# A three-helix minibinder against the Glomeraceae protein 17872_t:CDS:1

## Target and site

The target is 17872_t:CDS:1, a protein from the Glomeraceae, a family of arbuscular mycorrhizal fungi. The sequence used may be one domain of a longer chain.

Target sequence: MNGHTLLLFQKCNKPRTWTEHENITLAIEAIITMYETRLAESRPTRGQIHYQVGDLIGFISQCKEFAALVYDQTISAYVPRDKAWLQEKIVAHLRKKVGNQVYSYTNYEIADSLQGGRRNNRGL

The site is built largely from strands. Its greasy part includes L6, L8, F9, W18, A67, L69, Y78, V79 and P80 of the target. Charged target residues surround these: R16, E20, E22, E65, R81 and D82.

The binder is a 68-residue minibinder with three helices and a charged C-terminal tail.

Starting sequence: MSEKEKRFEEFIKFTNELVIALENGKITKAEMQEKALERGIPFAGFLTKKDVRAFVRKNFPDWKKKKQ

Helix 1 of the binder lays F8, F11, I12, T15 and V19 along the target, while helix 3 contributes V52, R53, F55 and V56. W63, in the loop after helix 3, covers L8, F9, R16, T17 and E65 of the target. All structures and binding outcomes described here are the output of a structure prediction model; none is a laboratory measurement. Each trial is compared with the parent sequence, meaning the best design so far.

## Trial 1: K49R/V56K

Both swaps fall on binder helix 3. K49 packs against target H4 and forms a salt bridge with E22, while V56 sits against L8 and W18. The first swap keeps the positive charge; the second puts a charge where there was a small greasy side chain.

The pair ranks far worse, and the parent sequence stands. The model no longer places the binder with confidence, so there are no new contacts to read. A likely reason is the cost of burying a charged lysine beside L8 and W18, though the pair alone cannot separate the two swaps.

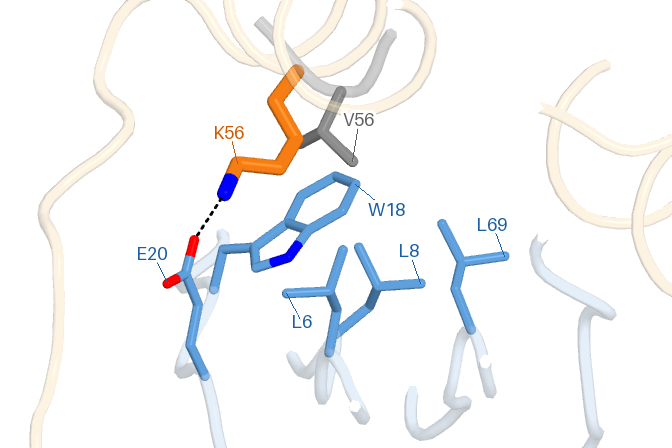
V56K in close-up, with the old side chain gray, the new one orange and target residues L6, L8, W18, E20 and L69 blue. Here and below, any dashes link polar atoms that lie close in one sampled model; the discussion ignores those that don't recur across predictions.

## Trial 2: F11L/V56R

F11, on binder helix 1, packs against target L69, and V56 again covers L8 and W18. Here leucine replaces the aromatic ring and arginine replaces the valine.

This combination is strongly disfavored by the calculation and is not carried forward. Once more the predicted placement is unreliable, leaving no contacts to compare. The result would fit a poor match between a charged side chain and the greasy patch at position 56, but the loss of the F11 ring may also contribute.

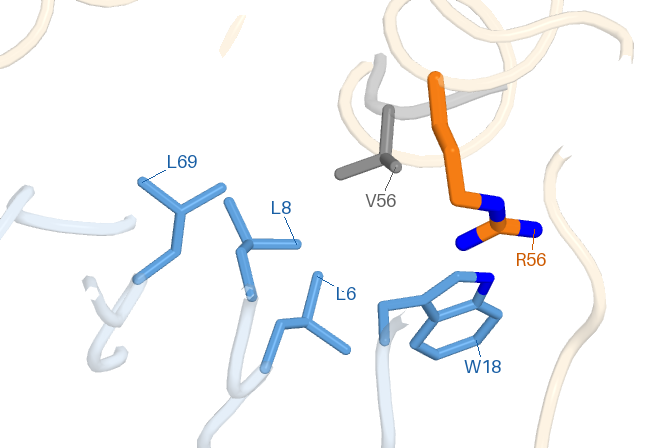
V56R in close-up, with target residues L6, L8, W18 and L69.

## Trial 3: F43V

F43 lies in the loop before binder helix 3 and rests on target P80. Valine is still greasy, but smaller and without a ring.

The predicted effect is neutral, so the parent sequence is kept. V43 has no lasting contact with the target, and K29 loses its hydrogen bond to the backbone of I75, while E5 now packs against E65. The F43 contact with P80 probably adds little to predicted binding.

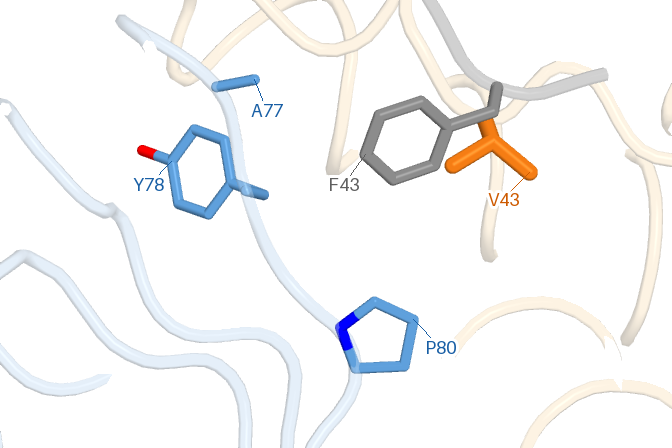
F43V in close-up, with target residues A77, Y78 and P80.

## Trial 4: E9P/L47T

E9 is on binder helix 1 and makes no lasting contact with the target. L47, in the loop before helix 3, only grazes Y71 and Y78. One swap brings in a rigid proline; the other trades a greasy side chain for a small polar one.

The pair is predicted to improve binding, and both swaps enter the parent sequence. P9 now packs against target E65, T47 still makes only light contacts, and Q68 gains T19. Removing a negative charge near E65 may help, but the swaps come together and neither can be given the credit.

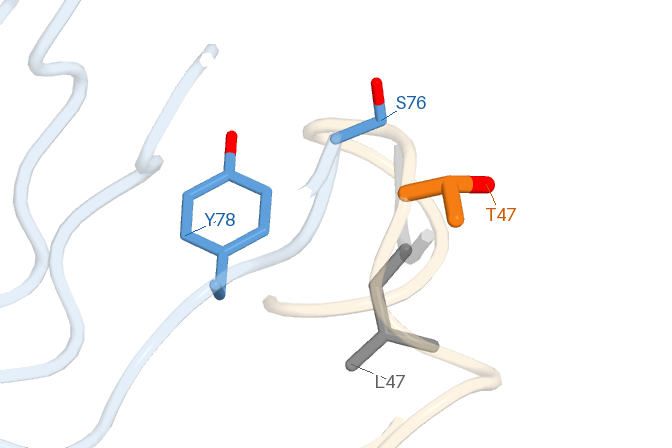
L47T in close-up, with target residues S76 and Y78.

## Trial 5: T48V/K49R

T48 sits just before binder helix 3 and brushes target Y78. Its neighbor K49 packs against H4 and pairs with E22. The swaps exchange a polar side chain for a greasy one of similar size, and one positive charge for another.

The calculation sees no real difference, and the parent sequence is unchanged. R49 keeps both the H4 contact and the E22 salt bridge, as expected from its like charge. Two hydrogen bonds disappear elsewhere, from K29 to I75 and between the backbones of F46 and Y78, without visible cost.

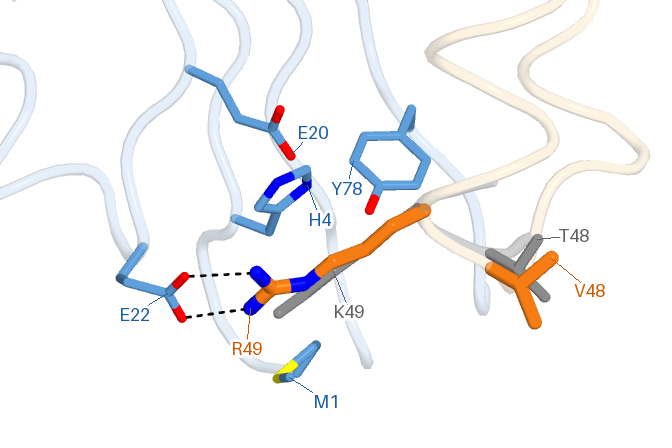
K49R and T48V in close-up, with target residues M1, H4, E20, E22 and Y78.

## Trial 6: V56A

V56 is tested alone, now with alanine. In the current parent sequence it packs against target W18. Alanine stays nonpolar but gives up most of the side chain's bulk.

The swap ranks worse and is dropped. A56 still reaches W18, but F11 loses L69 and P80, and D62 loses its salt bridge with R16. F46 and F55 pick up L69 instead. The smaller side chain probably fills the space beside W18 less well.

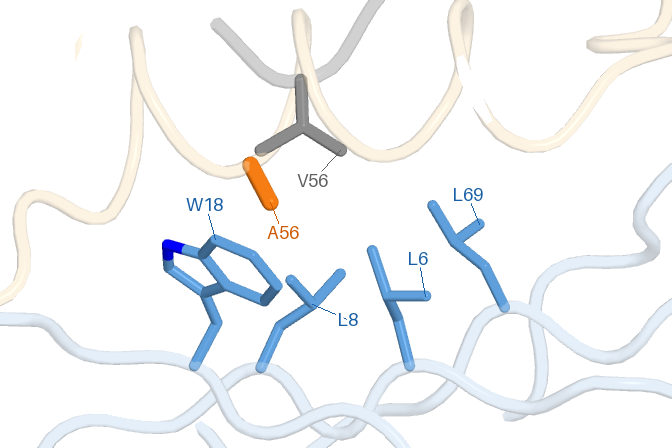
V56A in close-up, with target residues L6, L8, W18 and L69.

## Trial 7: E23K

E23, toward the end of binder helix 1, forms a salt bridge with target R81. Lysine reverses its charge.

The swap is expected to reduce affinity, and E23 stays. K23 finds a new partner in D72 but now sits near the like-charged R81. The new salt bridge does not appear to make up for losing the old one and adding that repulsion.

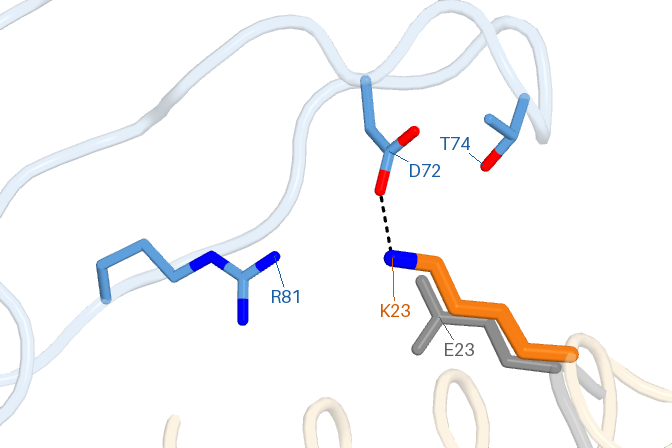
E23K in close-up, with the old binder laid onto the new pose and target residues D72, T74 and R81.

## Trial 8: E5R

E5, near the start of binder helix 1, packs against target R16, and its backbone hydrogen-bonds to the same residue. Arginine brings a positive charge in place of a negative one.

The predicted effect is negative, and the parent sequence stands. R5 faces R16 with a matching charge, and both earlier contacts are gone, although V56 gains L8. Repulsion between the two arginines is the simplest explanation.

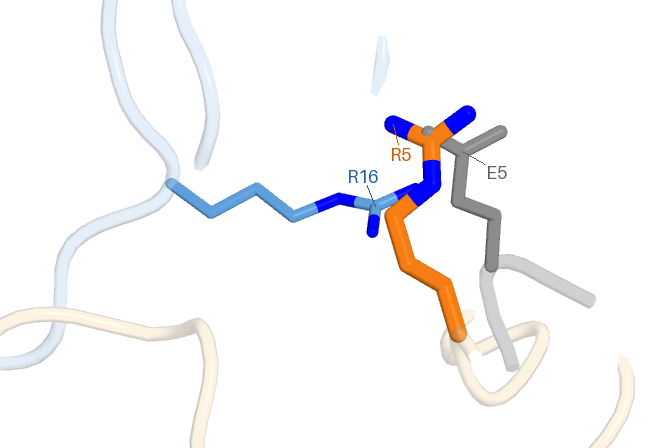
E5R in close-up, with target residue R16.

## Trial 9: I12E

I12 sits on the target-facing side of binder helix 1, against A67 and D82. Glutamate replaces its greasy side chain with a negative charge.

This swap is disfavored by the calculation and goes no further. E12 lies near D82, which carries the same charge, and the contact with A67 is lost. K29 also loses its hydrogen bond to the I75 backbone. Charge repulsion and the loss of a greasy contact both plausibly count against it.

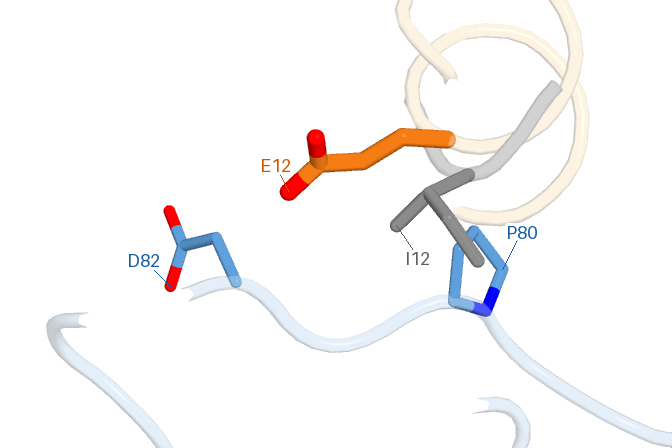
I12E in close-up, with the old binder laid onto the new pose and target residues P80 and D82.

## Trial 10: I12V/R53Q

I12 is trimmed to valine, still greasy but shorter. On binder helix 3, R53 packs against target W18 and E20 and forms a salt bridge with E20; glutamine keeps polarity there but removes the charge.

Together the swaps are predicted to impair binding, so neither is kept. V12 exchanges A67 for P80 while holding D82. Q53 keeps its packing and replaces the salt bridge with a hydrogen bond to E20. Losing the charge pair may weaken the design, but the shorter side chain at position 12 could be equally responsible.

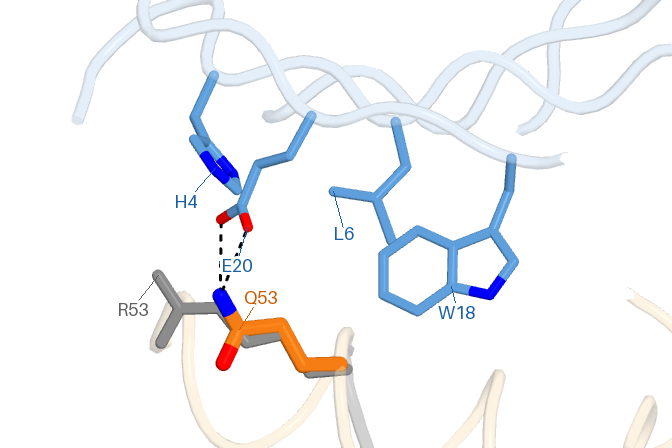
R53Q in close-up, with target residues H4, L6, W18 and E20.

## Trial 11: T15V/T47H

T15, on binder helix 1, packs against target P80. T47, from the earlier accepted pair, grazes M1, Y71, S76 and Y78. Valine makes the first position greasier, and histidine makes the second larger.

The double swap ranks worse, leaving the parent sequence in place. V15 still packs against P80, and H47 gains a hydrogen bond to the backbone of S76. Meanwhile F11 loses L69 and Q68 loses T19. The direct contacts do not explain the decline, nor do they show which swap causes it.

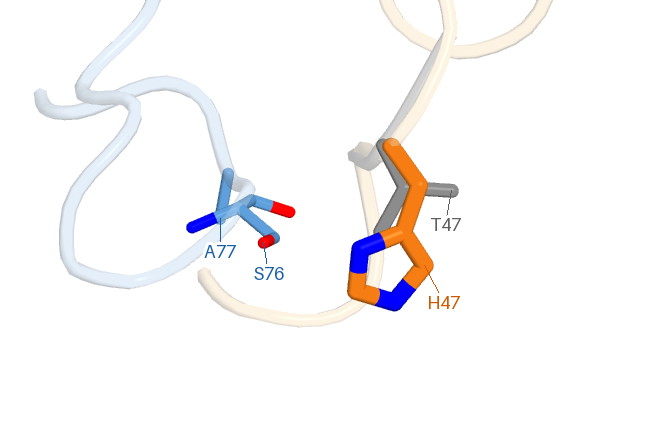
T47H in close-up, with target residues S76 and A77.

## Trial 12: F8M

F8 on binder helix 1 packs against target L8, E65 and A67. Methionine is also greasy, but flexible and without a ring.

The model expects weaker binding, and F8 remains. M8 only skims P80; all three of the old contacts vanish. F11 and I12 lose contacts too, while L22 gains I75. A flexible chain seems a poor substitute for the broad aromatic ring here.

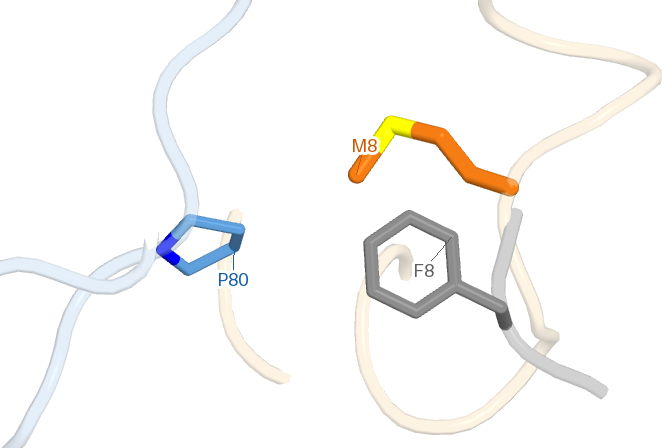
F8M in close-up, with the old binder laid onto the new pose and target residue P80.

## Trial 13: F11L

F11 now changes by itself. In the parent sequence it packs against target L69 and P80; leucine is greasy but smaller and not aromatic.

The swap is predicted to impair binding and is set aside. L11 touches P80 only lightly and misses L69, which F55 picks up. F8 loses L8 and A67, and I12 loses A67. The missing ring probably leaves this part of helix 1 less well packed.

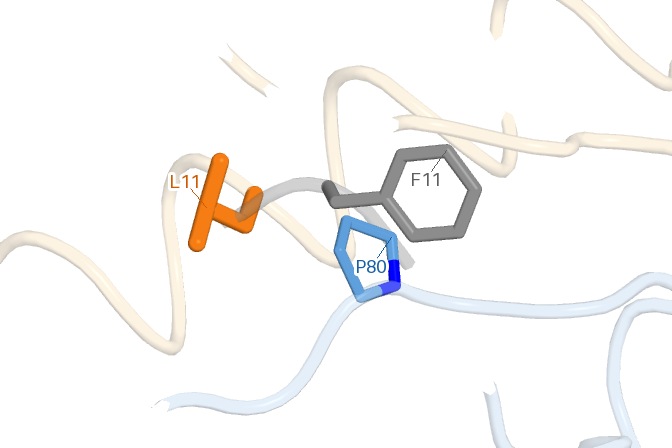
F11L in close-up, with the old binder laid onto the new pose and target residue P80.

## Trial 14: V56G

V56, packed against target W18, is replaced by glycine, which removes the side chain altogether.

The design ranks far worse, and valine is retained. The whole pose shifts. The backbone of G56 hydrogen-bonds to W18, but F11 loses L69, W63 loses L8, and D62 loses its salt bridge with R16. Losing all greasy bulk at this position is a likely cause.

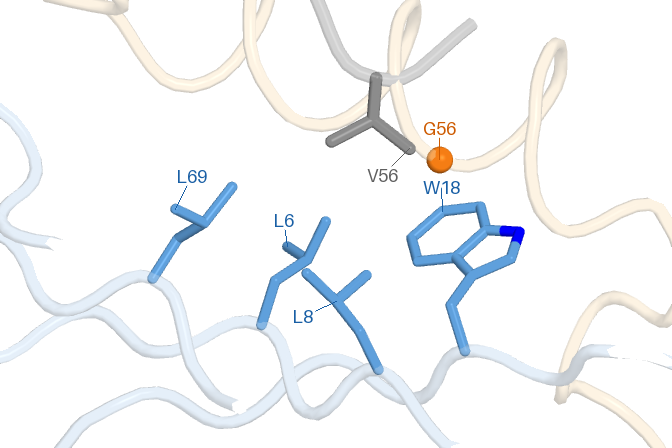
V56G in close-up, with target residues L6, L8, W18 and L69.

## Trial 15: D62E

D62, in the loop after binder helix 3, forms a salt bridge with target R16. Glutamate has the same charge on a slightly longer side chain.

The swap is favored by the calculation and joins the parent sequence. E62 makes the same salt bridge, with no other listed change. The extra reach may suit R16 better, but the contacts themselves do not explain the gain.

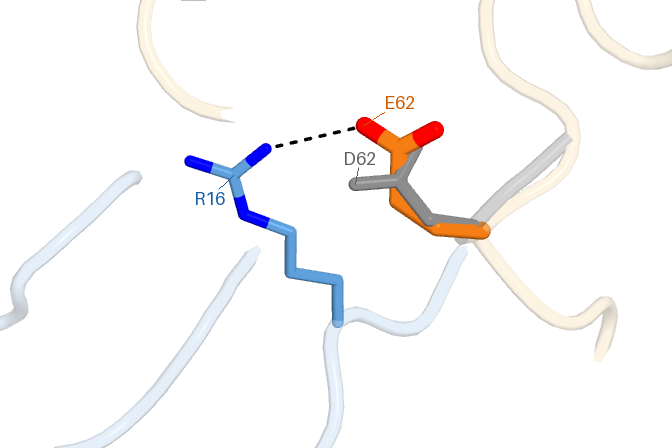
D62E in close-up, with target residue R16.

## Trial 16: F46V

F46 lies in the loop before binder helix 3. It packs against target Y78, and the two residues also pair through their backbones. Valine keeps the greasy character but not the ring.

Affinity is expected to rise, and V46 is carried forward. Both contacts with Y78 survive, and T47 now packs against A77. R53 loses its packing on E20, and Q68 its packing on H21. A compact side chain appears to be enough beside Y78.

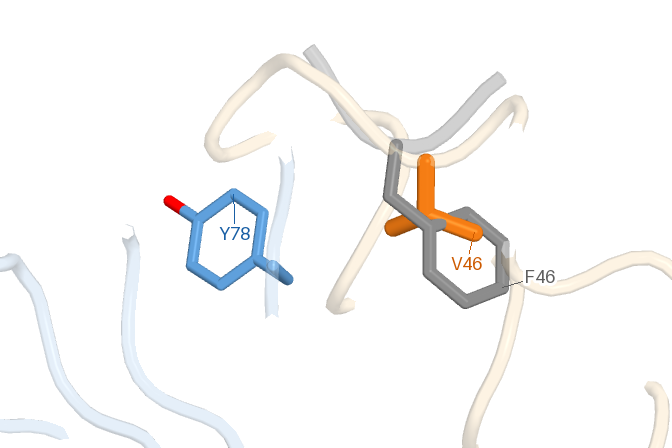
F46V in close-up, with target residue Y78.

## Trial 17: W63Y

W63 sits in the loop just after E62 and packs against target L8, F9, R16, T17 and E65. Tyrosine is still aromatic, but smaller, and carries a hydroxyl group.

The result is a large predicted loss, and W63 stays. Y63 keeps four of the packing contacts and hydrogen-bonds to E65. However, E62 loses its salt bridge with R16, and E5 its backbone hydrogen bond to the same residue. The smaller ring probably cannot replace tryptophan's broad surface.

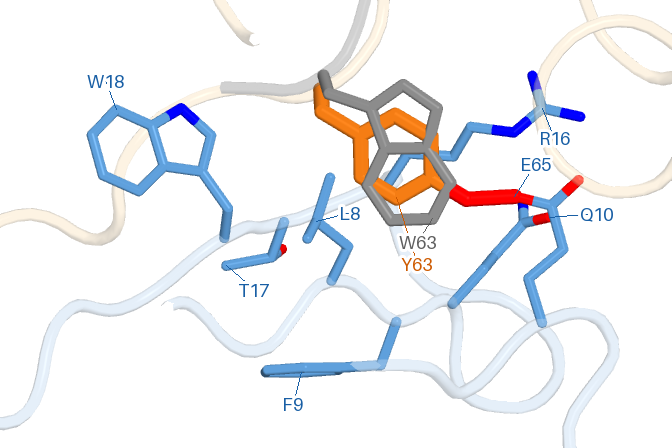
W63Y in close-up, with target residues L8, F9, Q10, R16, T17, W18 and E65.

## The best design

The best design carries E9P, L47T, D62E and F46V, and ranks far better than the starting sequence. Its predicted interface is confident.

Final sequence: MSEKEKRFPEFIKFTNELVIALENGKITKAEMQEKALERGIPFAGVTTKKDVRAFVRKNFPEWKKKKQ

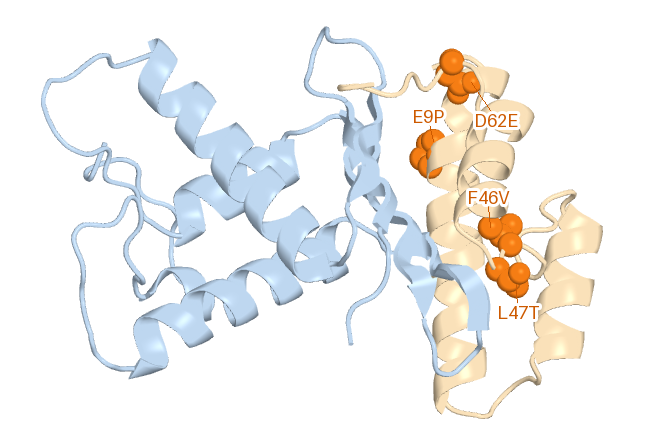
The whole final complex, with the target pale blue, the binder pale orange and the side chains that differ from the start shown as orange spheres.

## What this target wants from a binder

The predictions favor a greasy core with matched charges around it. On helix 1, F8 and F11 should stay aromatic: methionine and leucine, respectively, rank worse when tested alone. Position 12 should stay greasy, since glutamate beside D82 is disfavored; whether valine is acceptable remains open, because it was tried only with R53Q.

Position 56, facing L8 and W18, wants valine. Alanine and glycine both rank worse alone, and the two swaps to a positive charge fare very badly, though each had a companion. W63 is best left as tryptophan, as even tyrosine costs a great deal.

Charges should oppose those of the target. Negative side chains suit positions 5 and 62 near R16, and position 23 near R81; glutamate is preferred to aspartate at 62. A positive charge at 49 suits E22, and arginine seems to serve as well as lysine. R53 pairs with E20, but its own importance is not isolated.

The loop before helix 3 is more forgiving. Position 43 tolerates valine, and position 46 favors it over phenylalanine. Proline at 9 with threonine at 47 is a favorable pair whose shares are unknown. What to avoid is clearest where single swaps agree: like charges facing R16, R81 or D82, and lost bulk against the greasy patch.